The target was a phosphotransferase from Glycomyces.

Target sequence: MHDATRGSDLAGRYDVVCHHDPGPNNVVFQNGLPAAFIDFAEAAPGSRLEDVAYLAWTWSISSKESLPLPRQAEQVRIVADAYGLEPSERHALVDCILERQERNVRFWADFQARPETAPATTSQIADRIEWSRREHAYLFTHRDIFDLVLT

Starting binder sequence: MKVKTYEEFRKMTIEEIDEYFDDKELFDGIPPDLLEAARQVMKAFFSSPSTSLAELIRMLAQLKEAVFYEDFEGDPVVQARMAAFSEEIFRRAQ

Structure prediction before any mutation:
Amino acid sequence: MHDATRGSDLAGRYDVVCHHDPGPNNVVFQNGLPAAFIDFAEAAPGSRLEDVAYLAWTWSISSKESLPLPRQAEQVRIVADAYGLEPSERHALVDCILERQERNVRFWADFQARPETAPATTSQIADRIEWSRREHAYLFTHRDIFDLVLT
Amino acid sequence: MKVKTYEEFRKMTIEEIDEYFDDKELFDGIPPDLLEAARQVMKAFFSSPSTSLAELIRMLAQLKEAVFYEDFEGDPVVQARMAAFSEEIFRRAQ
Repeated sequence: MHDATRGSDLAGRYDVVCHHDPGPNNVVFQNGLPAAFIDFAEAAPGSRLEDVAYLAWTWSISSKESLPLPRQAEQVRIVADAYGLEPSERHALVDCILERQERNVRFWADFQARPETAPATTSQIADRIEWSRREHAYLFTHRDIFDLVLT
Repeated sequence: MKVKTYEEFRKMTIEEIDEYFDDKELFDGIPPDLLEAARQVMKAFFSSPSTSLAELIRMLAQLKEAVFYEDFEGDPVVQARMAAFSEEIFRRAQ
């Protein structure tokens, strides 16, 4: 079954938001910067937390996925372990994810005010805002299980 | 539609992976850059044992984001592939 709002302007969207590097690291609009400019610096452990929060969200957390909630929480723990997050970083991770989701809402909402500049159709923008808000509400509602696996 | 299981993906050689992704009917309408990204992720997960767990997670997260923005999240073939990648990550995290 397909969502009636599935994007039909794939090339146009891709051209606007991505600088054309080959391969899977070609996503460029995160936080208003190309993904290729995000650096996992080791100078301070906390400086990487925003990047890891985004990875944990995009890989592990989904209100629509059939994966049970405890399994999603375990996926977030696997991310934290794979990146060697310090206890203070783990303590802050869920808050960082929630903040990133809020920024995603704001990023797309700005285009609703100026649709002539938008890299996507009005329907696609609405879907992305709704997705970001839904995922924020989902994580906010269930944060205790995610916080628990990060202690 | 030819949805493959995790065990079927684990048995594929590099040549079989390339043949799978060259199937024009199976991937009709999928942007070439997205299809190429999926191919490289598949090779890293099942044909490159030296790839670190952190790197695999990063590649899968980037692919999942691209799948979402290209509106293919509900496609059964895409879902089966994402599940197989997740199973391999869980296997390696043990």

Every structure and binding effect described here was inferred by computation, and none was observed in an experiment.

The first mutant carried Y69F, in the binder's fourth helix, where Tyr69 rested against the target's Arg128. Predicted affinity decreased sharply, and the starting design remained the incumbent. The model could no longer place the binder reliably. Phenylalanine keeps the ring and drops only the hydroxyl, so this position may need a polar group near the arginine.

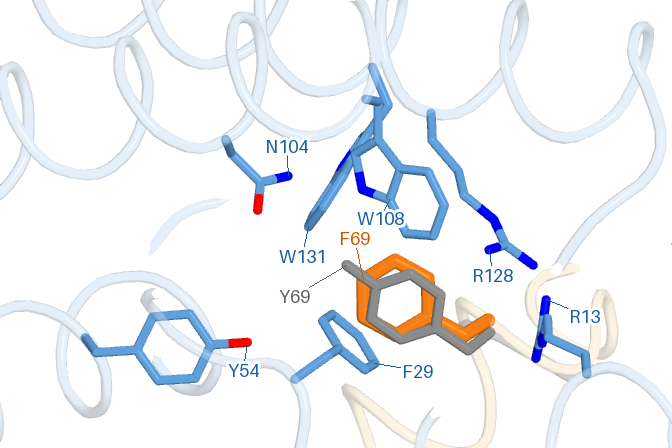
Y69F laid onto the earlier pose near the target's Arg128 and Trp131, with the old side chain gray, the new one orange and target residues blue. Only one of the repeated predictions is pictured each time, with dashes for its possible hydrogen bonds; the text follows the consensus of the predictions, so the two can differ.

E73R reversed the charge of a binder loop residue that had no lasting contact with the target. The swap was expected to hurt and was dropped. No dependable binding mode emerged. An added positive charge might be unwelcome near the target's arginines, but no lost contact accounted for the result.

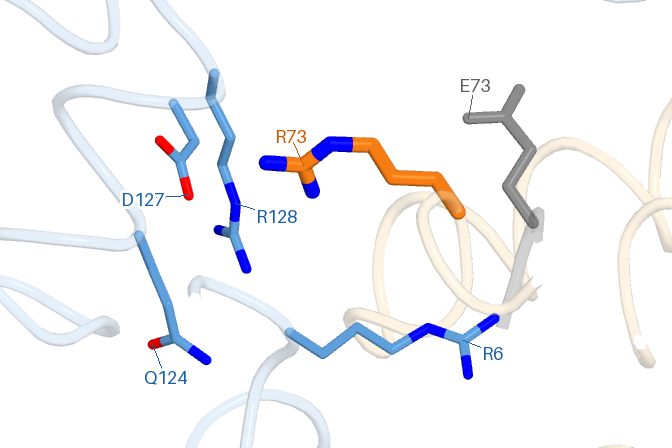
E73R overlaid on the earlier pose, with the target's Arg6, Asp127 and Arg128.

In the binder's third helix, A37H replaced an alanine that made no consistent contact with the target. This mutant was less likely to bind, by the model, and the incumbent stayed. Its position on the target was uncertain. Histidine is larger and a poorer helix former than alanine, so it may have disturbed the binder itself.

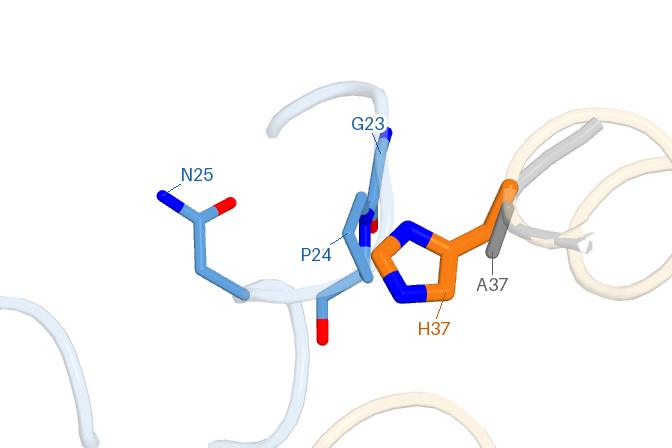
A37H overlaid on the earlier pose, near the target's Gly23, Pro24 and Asn25.

A54Y, A61V and D75Q came together. The binder's Ala54 sat against the target's Ala82 and Tyr83, with a backbone hydrogen bond to the latter; Ala61 touched the target's Leu55, and the loop residue Asp75 had no regular partner. The combination was predicted to be very damaging and was discarded. It yielded no trustworthy complex. Enlarging two alanines on the contact face could have held the helix off the target, though the blame could not be assigned to one swap.

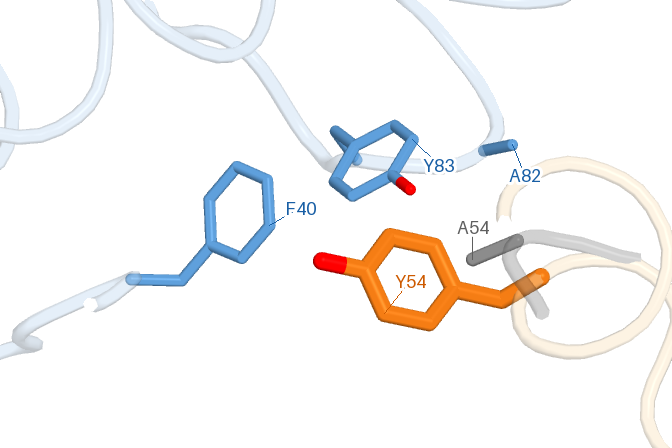
A54Y overlaid on the earlier pose, with the target's Phe40, Ala82 and Tyr83.

Q62G removed a side chain from the binder's fourth helix that had no stable hold on the target. The modelled interface deteriorated badly, leaving the incumbent in place. The binder could not be docked with confidence. Glycine's flexibility tends to destabilize helices, a plausible cost in the helix that carried most of the contacts.

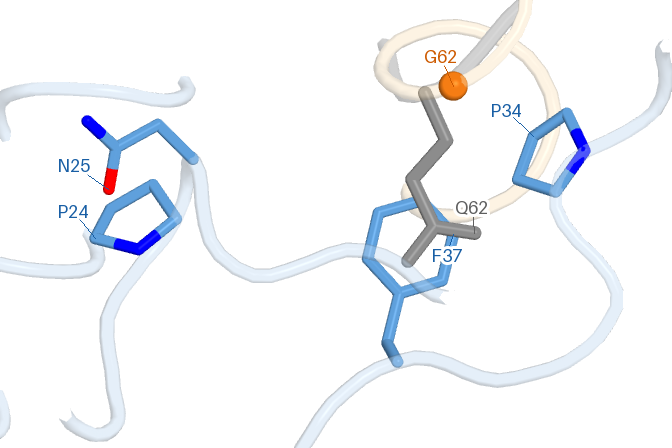
Q62G, with the target's Pro24, Asn25, Pro34 and Phe37.

Another mutant combined I57F, A61G and Y69F. The binder's Ile57 nestled among the target's Trp59, Ile78 and Val79, while Ala61 met Leu55 and Tyr69 met Arg128. A large drop in predicted affinity ruled the set out. No reliable arrangement was found. Phenylalanine may have crowded the isoleucine's niche and glycine may have loosened the helix, but Y69F had already been very costly alone, so little could be learned about the other two.

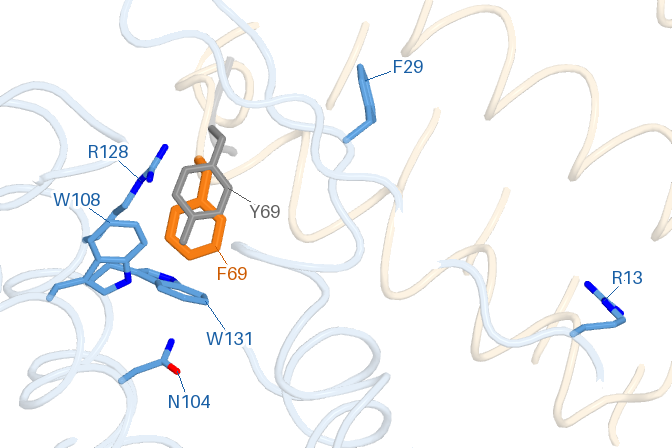
Y69F from the triple mutant, with the target's Phe29, Arg128 and Trp131.

F72G, P76E and F90R altered the binder's fifth helix and the loop before it. Phe72 and Pro76 did not consistently reach the target, whereas Phe90 lay across its Arg71, Glu74, Gln75 and Ile78. By the model, this mutant was far less likely to bind, and it was set aside. Its placement was unresolved. Arginine would be a poor nonpolar partner for Ile78, although the other swaps could equally have unsettled the binder's fold.

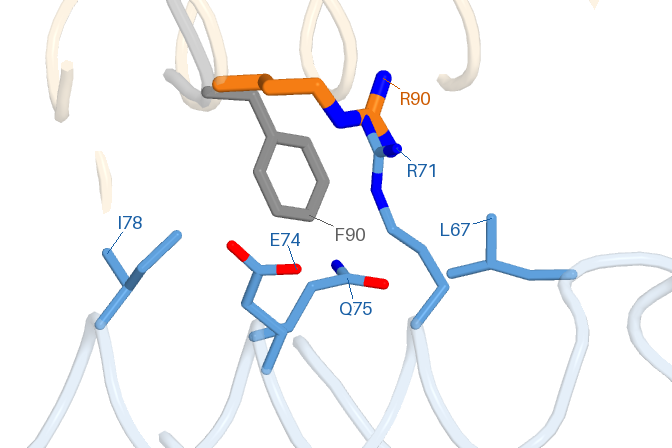
F90R overlaid on the earlier pose, with the target's Arg71, Glu74, Gln75 and Ile78.

L53A trimmed a leucine in the binder's fourth helix that leaned on the target's Ala82. The swap was expected to hurt greatly, so the incumbent held. The model offered no convincing complex. Alanine suits a helix well, which suggested that the cost lay in lost hydrophobic packing, either against the target or within the binder.

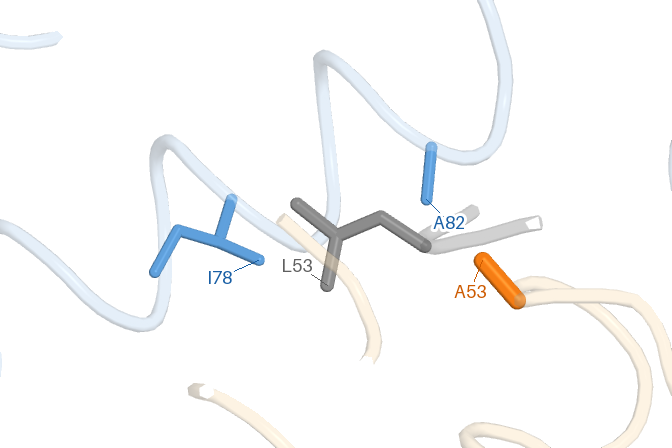
L53A, with the target's Ile78 and Ala82.

R58Q, F68R and Y69E all fell in the binder's fourth helix. Arg58 had lain against the target's Phe40 and Leu55, Phe68 against Trp131, and Tyr69 against Arg128. Predicted affinity increased greatly, and this mutant became the incumbent with all three swaps. Gln58 kept the contact with Leu55, Arg68 still met Trp131, and Glu69 formed a salt bridge with Arg128. The binder also moved: its Ile57 gained the target's Leu55 and its Ala61 gained Trp59, while Leu53 and Ala54 drew away from Ala82 and the hydrogen bond to Tyr83 was lost. The salt bridge fitted the earlier hint that position 69 needs polarity. Removing a charge from a hydrophobic patch and setting arginine against an aromatic ring could also have helped, and the three effects were not separated.

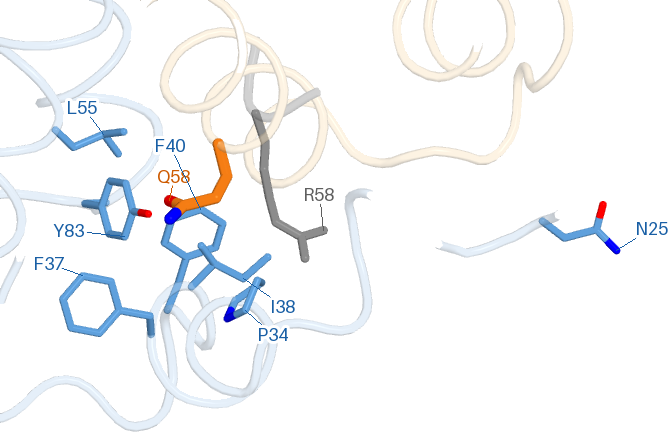
R58Q, with the target's Phe37, Phe40, Leu55 and Tyr83.

I89F enlarged a residue in the binder's fifth helix that touched the target's Trp59 and Ile78. It was predicted to be highly damaging and was not kept. The binder no longer had a well-defined position. The space beside Trp59 probably accommodated a branched aliphatic side chain better than a broad, rigid ring.

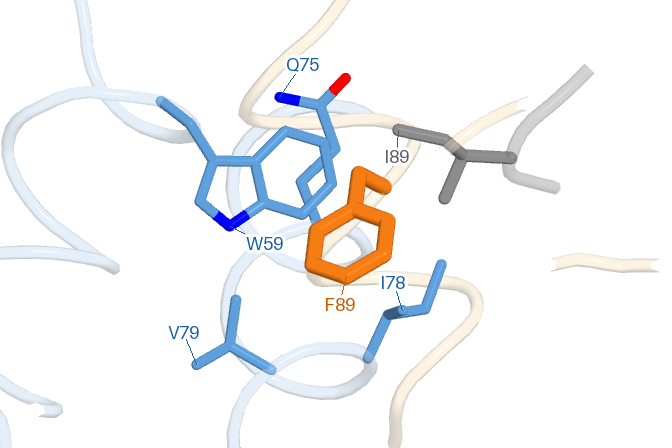
I89F overlaid on the earlier pose, with the target's Trp59, Gln75, Ile78 and Val79.

Q58F returned to binder position 58, where glutamine touched only the target's Leu55. The modelled interface improved, making this mutant the incumbent. Phe58 reached the target's Pro34, Ala36 and Phe37 as well as Leu55. As the binder resettled, its Ala54 recovered the contact with Ala82 and the hydrogen bond to Tyr83, and its Glu55 met the target's Leu33. An aromatic ring probably filled this nonpolar hollow better than arginine or glutamine had, and here the credit belonged to a single swap.

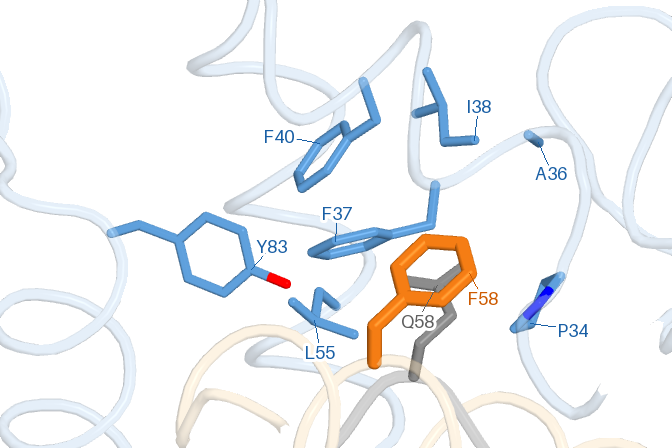
Q58F, with the target's Pro34, Ala36, Phe37 and Leu55.

E65N, E73D and F90V shortened three binder side chains. The binder's Glu65 lay against the target's Tyr54 and hydrogen-bonded to it, Glu73 had no fixed partner, and Phe90 touched the target's Arg71, Glu74 and Ile78. Together they were predicted to be advantageous, and all passed into the new incumbent. Asn65 only grazed the target's Tyr54 and Trp131, Asp73 kept its negative charge without finding a partner, and Val90 retained Ile78. The binder slid, separating its Glu55, Met59 and Gln62 from the target's Leu33, Pro34 and Val27, respectively. These losses did not explain the gain, but they suggested that neither the bond to Tyr54 nor a ring at position 90 was essential.

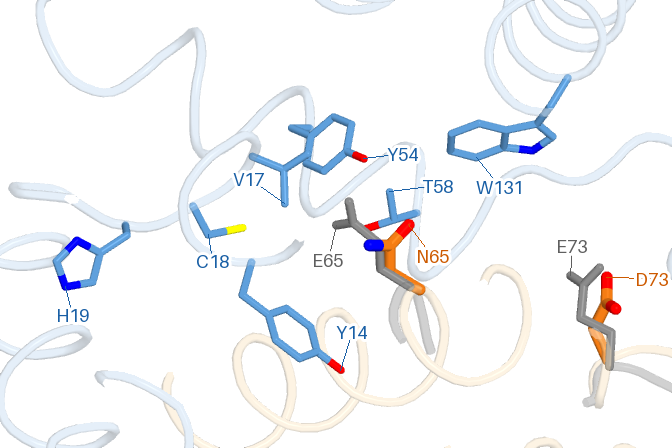
E65N and E73D, with the target's Tyr14, Tyr54, Thr58 and Trp131.

F45V changed a phenylalanine in the binder's third helix that made no sustained contact with the target. The mutant was more likely to bind, by the model, and took over as the incumbent. Val45 also stayed clear of the target, but the binder adjusted its position and its Gln62 regained the target's Val27. The effect was presumably indirect, perhaps through the way the binder's helices fitted together.

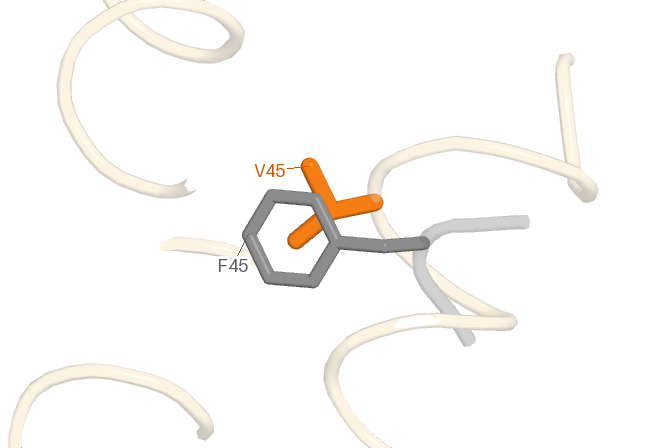
F45V, with no target residue close enough to be drawn.

A37H, Q40T and L53W were tried as a group. By now the binder's Ala37 rested on the target's Phe29, while Gln40 and Leu53 just brushed the target's Gly32 and Ala82, respectively. The modelled interface deteriorated severely, and the incumbent was retained. No credible binding mode remained. Histidine had already been unfavorable alone, threonine is a weak helix former, and tryptophan may have been too bulky, so any of them could have contributed.

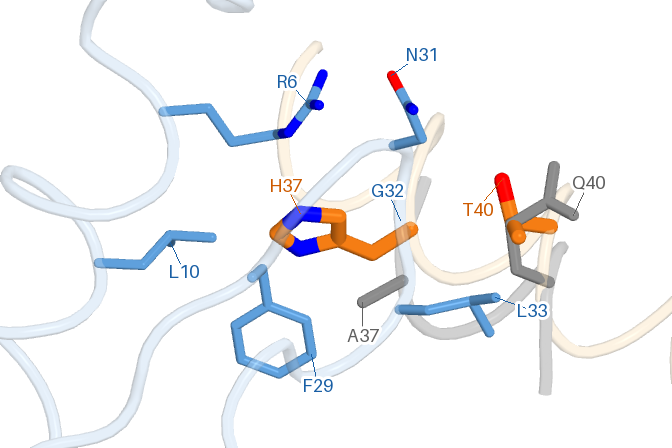
Q40T and A37H overlaid on the earlier pose, with the target's Phe29, Gly32 and Leu33.

F58L, K64V and Q94K made up another mutant. The binder's Phe58 touched the target's Pro34, Ala36, Phe37 and Leu55. Lys64 lay along the target's Trp59, hydrogen-bonded to its backbone and formed a salt bridge with the target's Glu65, while Gln94 skimmed Glu74. Predicted affinity fell steeply, and the swaps were rejected. The binder adopted a different orientation, with Leu58 against the target's Phe37, Phe40 and Leu55, and neither Val64 nor Lys94 engaged. Valine can supply neither lysine's reach nor its charge, making K64V a likely contributor, though it was not tested alone.

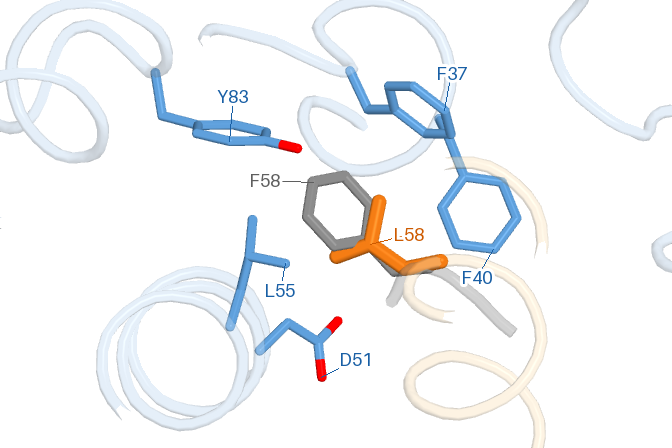
F58L, with the old binder laid onto the new pose and the target's Phe37, Phe40 and Leu55 shown.

The best design overall was the incumbent established by F45V. It differed from the start by F45V, R58F, E65N, F68R, Y69E, E73D and F90V, had a confidently modelled interface, and was far more likely to bind, by the model.

Final binder sequence: MKVKTYEEFRKMTIEEIDEYFDDKELFDGIPPDLLEAARQVMKAVFSSPSTSLAELIFMLAQLKNAVREEDFDGDPVVQARMAAFSEEIVRRAQ

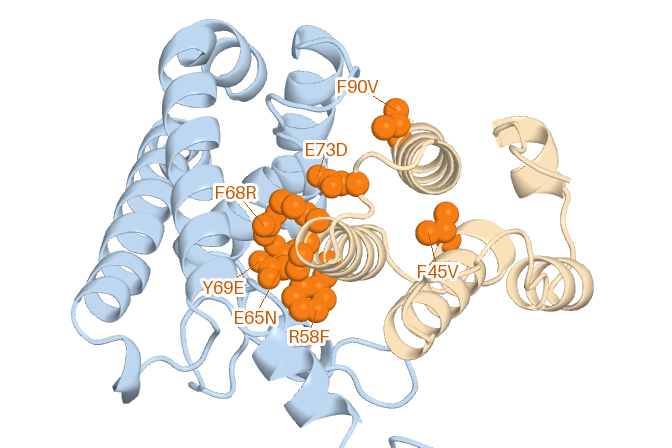
The whole final complex, with the target pale blue, the binder pale orange and side chains that differ from the start as orange spheres.

The predictions favored a binder whose fourth and fifth helices covered the target's Leu55, Trp59 and Ile78 with nonpolar side chains. Binder Ile57, Leu60, Ala61 and Ile89 surrounded Trp59, Ser86 hydrogen-bonded to it, and the compact Val90 and Ala93 met Ile78. Position 58 did best with an aromatic ring against the target's Pro34, Ala36, Phe37 and Leu55, while alanines at 37 and 54 fitted against Phe29 and Tyr83. Around this core, the favored design used Lys64 to reach the target's Glu65 and Trp59 backbone, Arg68 against Trp131, and an acidic residue at 69 to pair with Arg128.

The single swaps argued against histidine at binder position 37, alanine at 53, glycine at 62, phenylalanine at 69 or 89, and arginine at 73. More tentatively, the combined swaps discouraged extra bulk at 53, 54, 57 and 61, arginine at 90, and the loss of Lys64.